Substitutions in a nanobody against a bacterial Sel1 repeat family protein

The target is a bacterial Sel1 repeat family protein: MILADYIAGEEANQRGDRQTAFQEFYAAAQKGDGRAYGKLGSMYLYGLGTKKDYHQAYIWFHMGYLTGERESERFRDAASSMMNRKEYLKAVDAAEIQRVKLNLGTEPPQQMPPKPNR

The starting nanobody (VHH), numbered sequentially along its chain, is: QVQLQESGGGLVQPGGSLRLSCAASGSSGGFTSMGWYRQTPGNQRELVATIASLGGTYYADSLKGRFTISRENAENTVYLQMNSLKPEDTAIYYCKYSERSRSLRLYDYWGQGTQVTVSS

The two are predicted to dock like this:
Amino acid sequence: MILADYIAGEEANQRGDRQTAFQEFYAAAQKGDGRAYGKLGSMYLYGLGTKKDYHQAYIWFHMGYLTGERESERFRDAASSMMNRKEYLKAVDAAEIQRVKLNLGTEPPQQMPPKPNR
Amino acid sequence: QVQLQESGGGLVQPGGSLRLSCAASGSSGGFTSMGWYRQTPGNQRELVATIASLGGTYYADSLKGRFTISRENAENTVYLQMNSLKPEDTAIYYCKYSERSRSLRLYDYWGQGTQVTVSS
């Protein structure tokens, strides 16, 4: 079921249906499908299929970072640069709550061996 | 090394209340979150409630309204106030403590658990 939501999101994205893509990636992310975290973060960062939201972008890029997505750290930091100090601190607190909800670990997986993602 | 001391469990009649506490000692870093989980035989631990360093809280949907998590900063202690207890709340309750070390690595620590039994 989780795999179906992510794939449906990718298909919607390829046909340009940003609202459907957002809904499917959101569902996949809430169910713990780590492939959706960076996708959802990007959709919040750029307002794709949803209202632009740097707070939510920070949270979901941080989840992506924790699952080993290298790009997510950079995009998380970009989202943080768009927020003032009070907003940033609230996002950090909310990201910790989301980490606990998703039962994610405390650090990214160890550096990748020679089989890169294709 | 962080050590967690849980207390407040026990036997209570349905409709009763209990207050669990978890005191963390030996911390060398910055607190990020503390929370409570519970486990029944044959099942995975389930999240009950958590509180983050700036006061953000989360409660499992099925437990909202009956349980309240709070934190005492001076003693680095978290409490779970459990009201209107039901037999379904019978479980081992575990404290979880998360902190960031001076090397910025995040660490999770678990208590040994305290039994809560709600018996009619």

All structures and binding effects described here are computed predictions, and experiments might show something different.

The first design carries T50L in CDR2 and is predicted to bind more tightly than the starting nanobody. Binder Thr50 rests against target Val100, whereas leucine reaches both Val100 and Ile97. These two nonpolar side chains lie about a helical turn apart, and the longer, hydrophobic leucine probably covers them better. This design becomes the parent sequence, against which substitutions are judged until a better one replaces it.

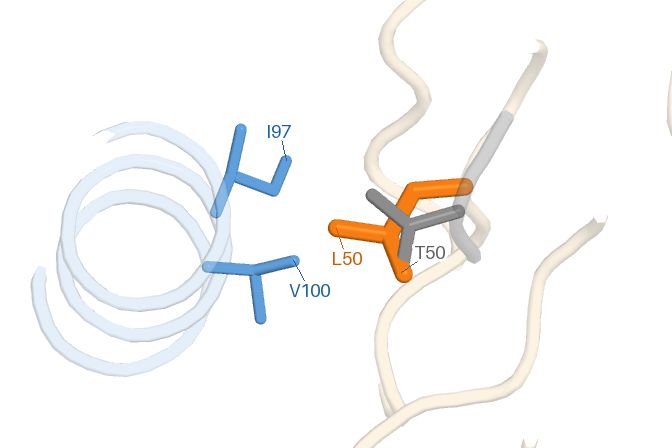
T50L, with the old side chain in gray, the new one in orange, and target Ile97 and Val100 in blue. Dashes in these pictures mark polar contacts in a single prediction; the description keeps to bonds found in a majority of the models.

With Y58L in CDR2, predicted binding is much weaker. Binder Tyr58 lies against target Ile97 and Lys101, and the leucine variant has no reliable placement on the target. The broad aromatic ring may span these side chains in a way that leucine cannot. The parent sequence keeps Tyr58.

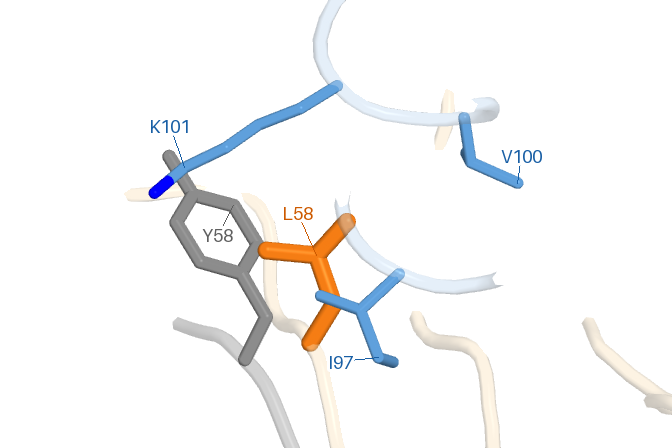
Y58L beside target Ile97, Val100 and Lys101.

A52G/L54Y, both in CDR2, gives a large predicted gain. Binder Ala52 touches target Asp93 and Ile97, while glycine only grazes Asp93. Binder Tyr54 keeps the leucine's contacts with target Leu89 and Asp93, including the backbone hydrogen bond, and extends to Val92. Wider coverage of the helix is a plausible cause, though the two substitutions are not separated. Both enter the parent sequence, despite the loss of a backbone hydrogen bond from binder Leu106 to target Thr106.

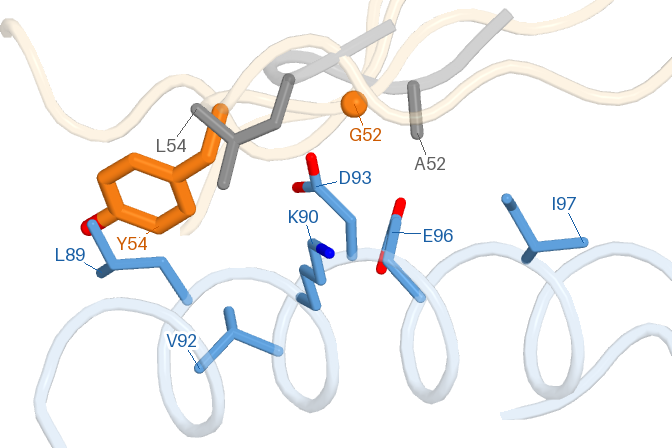
A52G/L54Y with target Leu89, Lys90, Val92, Asp93, Glu96 and Ile97.

The design with G56S/L104R is predicted to bind much more weakly. In CDR2, Ser56 retains the glycine's backbone hydrogen bond to target Asp93 and adds side-chain hydrogen bonding and packing there. In CDR3, neither leucine nor arginine at position 104 makes a lasting contact with the target. The contacts do not explain the loss, and the pair is dropped.

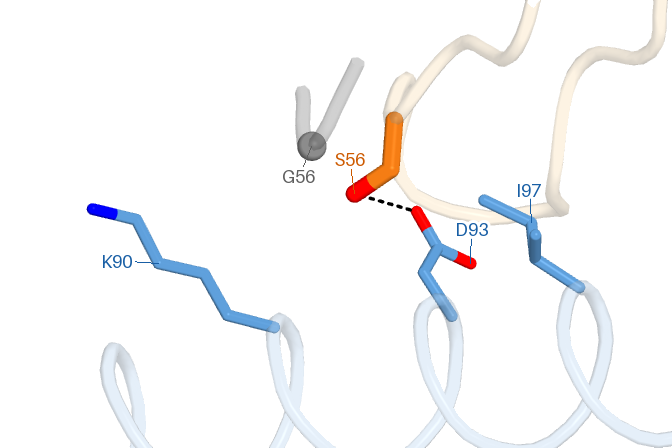
G56S near target Lys90, Asp93 and Ile97.

S53I/Y54L in CDR2 brings a large predicted loss. In the parent sequence, both positions hydrogen-bond through their backbones to target Asp93, and binder Tyr54 also covers target Leu89 and Val92. The variant cannot be placed with confidence. Removing the aromatic ring may be responsible, but this design does not isolate it. Neither substitution is kept.

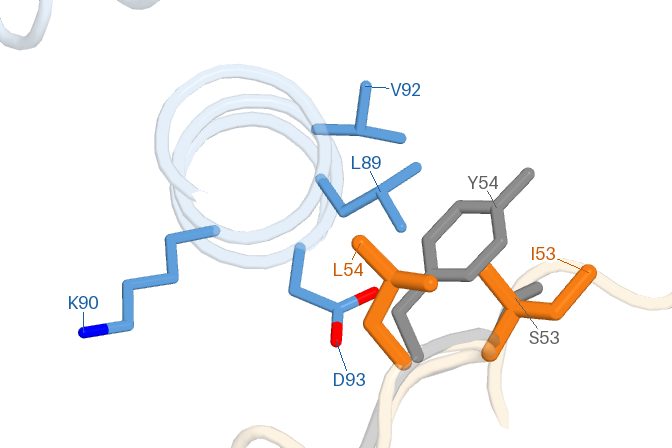
S53I/Y54L overlaid on the parent's pose, with target Leu89, Lys90, Val92 and Asp93.

For Y54V/R100L, predicted binding is far weaker, and no dependable binding arrangement emerges. Valine is probably too short to cover the helical surface that binder Tyr54 occupies. Arg100 in CDR3 only brushes target His62, so it has less contact to lose, although removing its charge could also matter. The parent sequence stands.

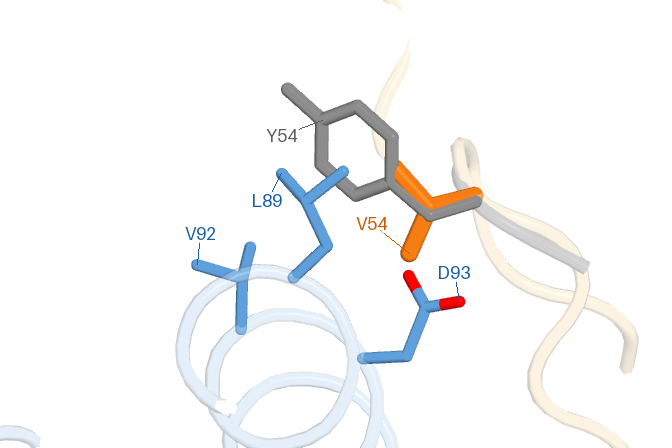
Y54V overlaid on the parent's pose, with target Leu89, Val92 and Asp93.

G52Q/D108Y is predicted to bind much more weakly. In the parent sequence, binder Gly52 makes marginal contact with target Asp93, as does Asp108 in CDR3 with target Arg99. The variant's position on the target is uncertain. Glutamine may crowd the helix, and tyrosine removes a negative charge near the arginine, so either could contribute. Both are discarded.

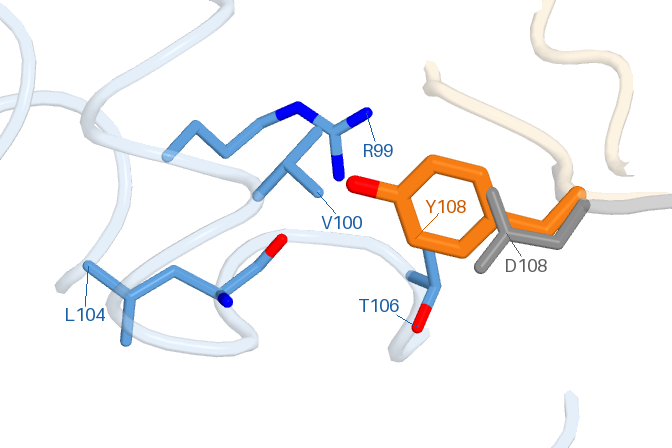
D108Y overlaid on the parent's pose, with target Arg99, Val100, Leu104 and Thr106.

Combining S33N/T57L produces a large predicted loss. Ser33 in CDR1 sits against target Glu96 and hydrogen-bonds to it, while Thr57 in CDR2 just reaches target Ile97. No trustworthy complex is modelled for the variant. Asparagine can also donate hydrogen bonds, but it may be too long for the spacing that suits serine; the leucine's share is unknown. The parent sequence is unchanged.

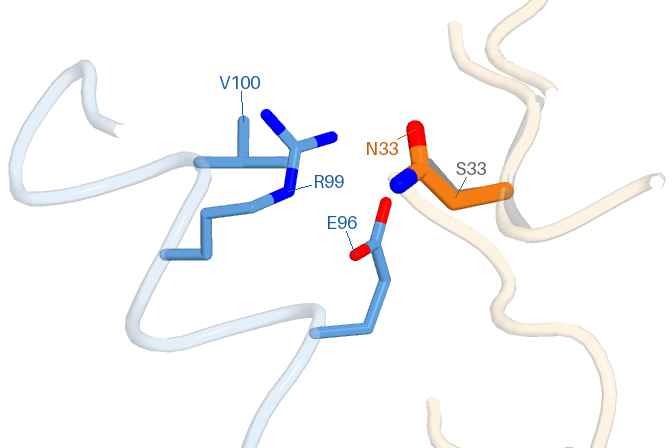
S33N overlaid on the parent's pose, with target Glu96, Arg99 and Val100.

L50Y makes predicted binding much weaker. Binder Leu50 fits against target Ile97 and Val100, and with tyrosine the nanobody has no well-defined placement. Since leucine improves on threonine here, the site appears to welcome hydrophobic bulk only up to a point, and a rigid ring with a polar tip probably exceeds it. Leu50 stays.

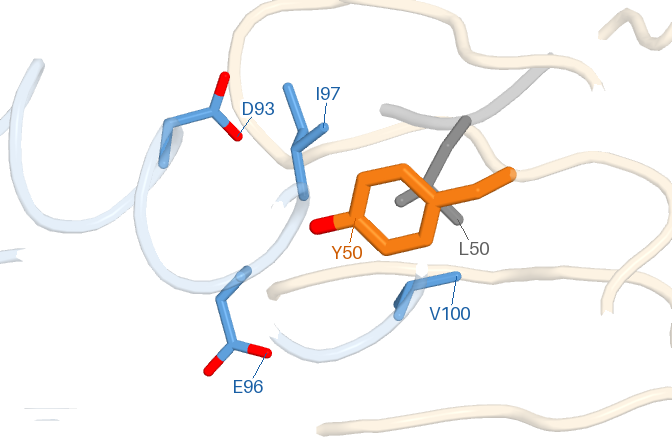
L50Y among target Asp93, Glu96, Ile97 and Val100.

With G52A/S53I in CDR2, predicted binding is stronger. Where glycine only grazes target Asp93, the restored methyl group of binder Ala52 meets both Asp93 and Glu96. Binder Ile53 keeps the serine's backbone hydrogen bond to Asp93. A snugger fit at position 52 may help, as may an effect of isoleucine on loop shape. Isoleucine is evidently acceptable in this setting, which points toward Y54L in the earlier S53I/Y54L loss. This design becomes the parent sequence.

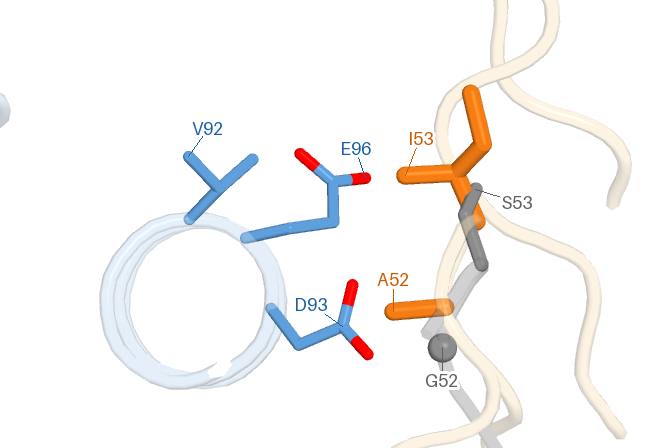
G52A/S53I beside target Val92, Asp93 and Glu96.

T32V/L104R leaves predicted binding about the same. Thr32 in CDR1 touches target Glu96 and hydrogen-bonds to it. Valine, similar in shape but lacking the hydroxyl, keeps only the packing, which suggests that this hydrogen bond adds little. Binder position 104 again has no persistent target contact. Neither substitution is adopted.

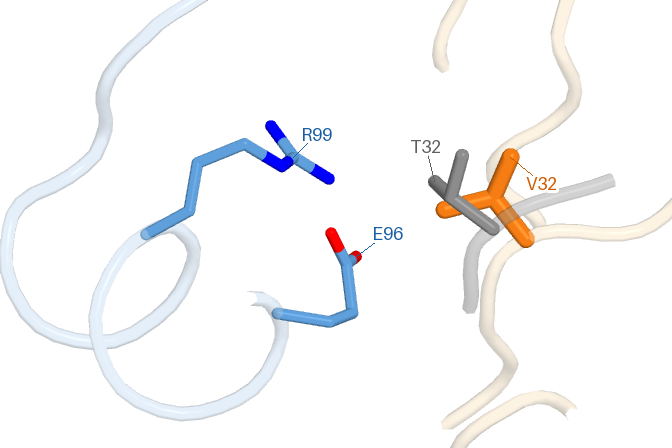
T32V next to target Glu96 and Arg99.

The Y54L/Y58L design is predicted to bind far more weakly. It removes the binder ring that covers target Leu89, Val92 and Asp93 along with the one that covers Ile97 and Lys101, and its docking is unresolved. This agrees with the result for Y58L alone and suggests that hydrophobicity does not make up for a broad aromatic face. The parent sequence retains both tyrosines.

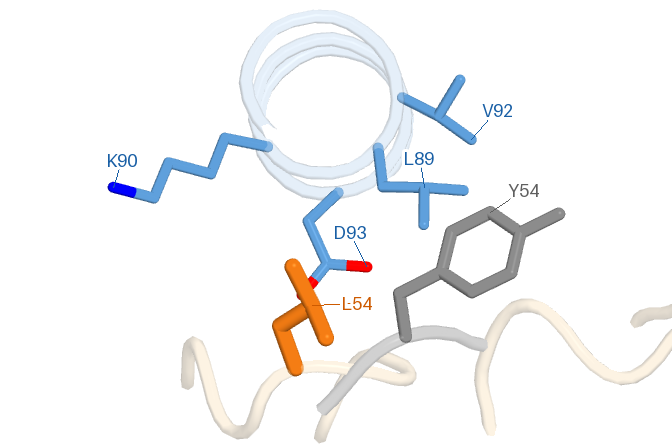
Y54L with target Leu89, Lys90, Val92 and Asp93.

L50S/Y58Q results in a predicted loss. Binder Ser50 gives up the leucine's contact with target Ile97 and scarcely reaches Val100. Binder Gln58 still touches Ile97 and hydrogen-bonds to its backbone, but loses target Lys101. The new bond apparently does not repay the reduced cover over this nonpolar patch, and the pair is not carried forward.

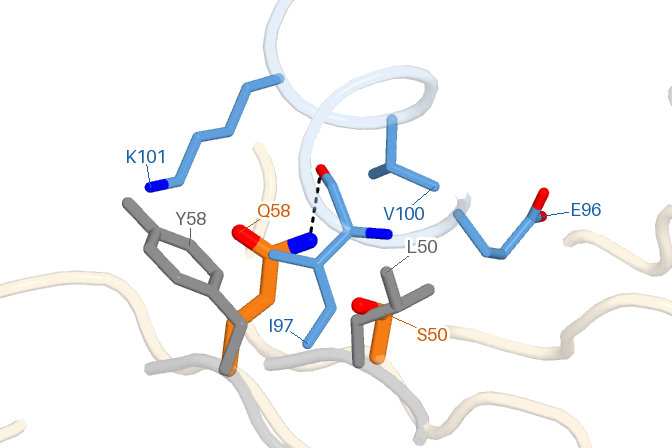
L50S/Y58Q near target Glu96, Ile97, Val100 and Lys101.

Predicted binding is much weaker for A52D/S98E, and the variant's contacts cannot be assigned reliably. In the parent sequence, binder Ala52 lies against the acidic target residues Asp93 and Glu96, so aspartate there would probably meet both crowding and charge repulsion. Ser98 in CDR3 hydrogen-bonds to target Arg99; glutamate would complement that charge, but may not fit. Both substitutions are set aside.

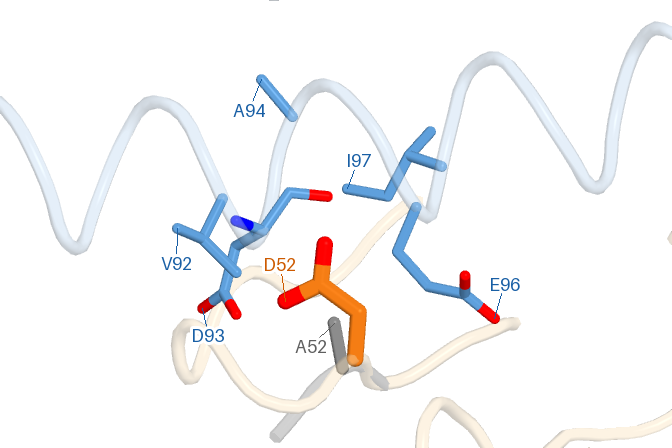
A52D overlaid on the parent's pose, with target Val92, Asp93, Ala94, Glu96 and Ile97.

G56S on its own has no clear effect on predicted binding. Binder Ser56 again keeps the backbone hydrogen bond to target Asp93 and adds side-chain hydrogen bonding and packing, so extra contacts need not bring a gain. G56S and L104R have now each appeared in a neutral design, and their earlier joint loss may reflect the combination or the different residues then at binder positions 52 and 53. Gly56 remains.

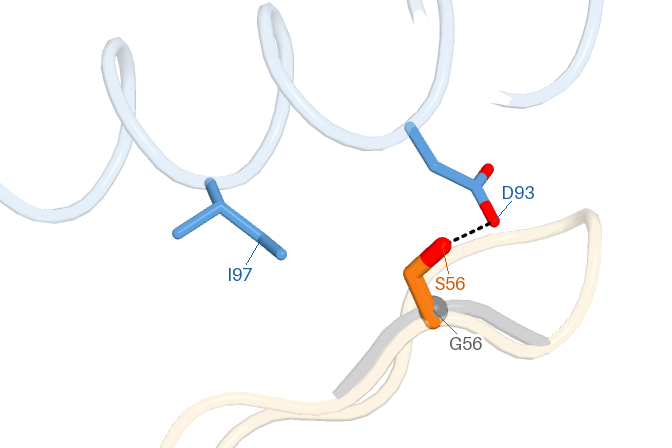
G56S beside target Asp93 and Ile97.

S98F/Y107L in CDR3 is predicted to bind about as tightly as the parent sequence. Binder Phe98 trades the serine's hydrogen bond to target Arg99 for contact with Val100, and binder Leu107 loses the tyrosine's contact with target Pro108. The nanobody also shifts: its Ser101 gains a backbone hydrogen bond to target Thr106, while its Leu106 leaves target Arg99. These changes seem to cancel, and the parent sequence is retained.

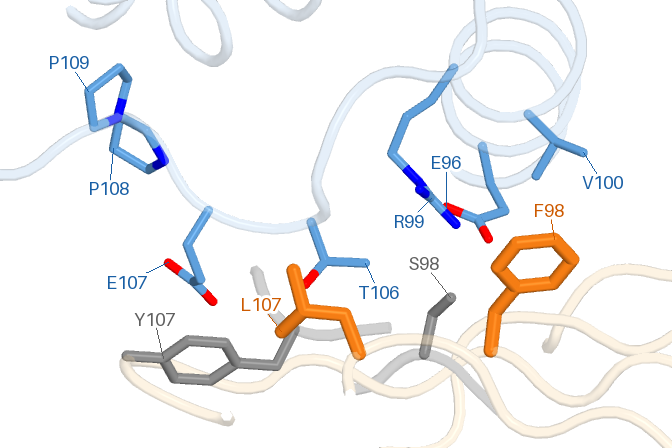
S98F/Y107L with target Glu96, Arg99, Val100, Thr106, Glu107, Pro108 and Pro109.

With D108N/Y109F in CDR3, predicted binding is essentially unchanged. Binder Asp108 forms a salt bridge with target Arg99 and a backbone-to-backbone hydrogen bond with Thr106, whereas asparagine only skims both. Binder Phe109 lacks the tyrosine's steady contact with target Pro108. These interactions may contribute little overall, perhaps because water competes for the polar groups. The substitutions are not taken up.

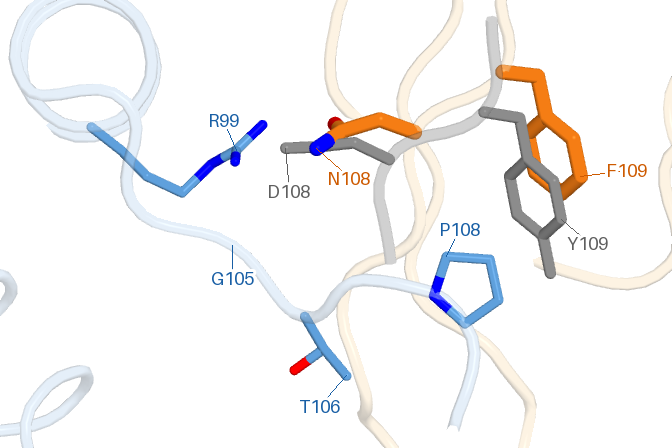
D108N/Y109F near target Arg99, Gly105, Thr106 and Pro108.

The best design overall carries T50L/S53I/L54Y, with position 52 back at its original alanine. It is predicted to bind much more tightly than the starting nanobody, and its interface is modelled with confidence. Its sequence is: QVQLQESGGGLVQPGGSLRLSCAASGSSGGFTSMGWYRQTPGNQRELVALIAIYGGTYYADSLKGRFTISRENAENTVYLQMNSLKPEDTAIYYCKYSERSRSLRLYDYWGQGTQVTVSS

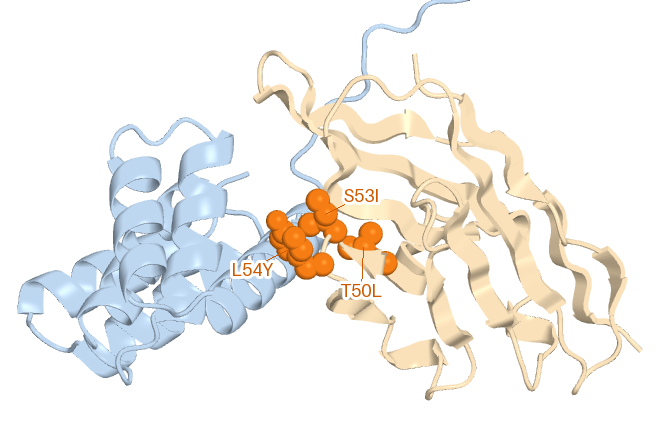
The whole final complex, with the target in pale blue, the binder in pale orange, and side chains that differ from the start as orange spheres.

The predictions favor a binder that covers the target's helical face from Leu89 to Lys101 with well-fitted CDR2 side chains. Binder Tyr54 lies over target Leu89 and Val92, binder Tyr58 over target Ile97 and Lys101, and a medium-sized aliphatic residue, binder Leu50, over target Ile97 and Val100. Between these patches, target Asp93 takes hydrogen bonds from the backbone of binder residues 53 to 56. A small, uncharged residue suits binder position 52, with Ala52 and Ile53 the best pairing tried. Binder Ser33 offers a short hydrogen-bond donor to target Glu96 and appears worth keeping, although it is never changed alone.

CDR3 meets target Arg99 and the loop around Thr106 and Pro108, where several side-chain contacts can be traded or lost with little predicted effect. The predictions are less forgiving along the helix. They disfavor designs that replace either CDR2 tyrosine with a smaller residue, put tyrosine or a small polar residue at binder position 50, or bring bulk or negative charge to binder position 52, next to the target's Asp93 and Glu96.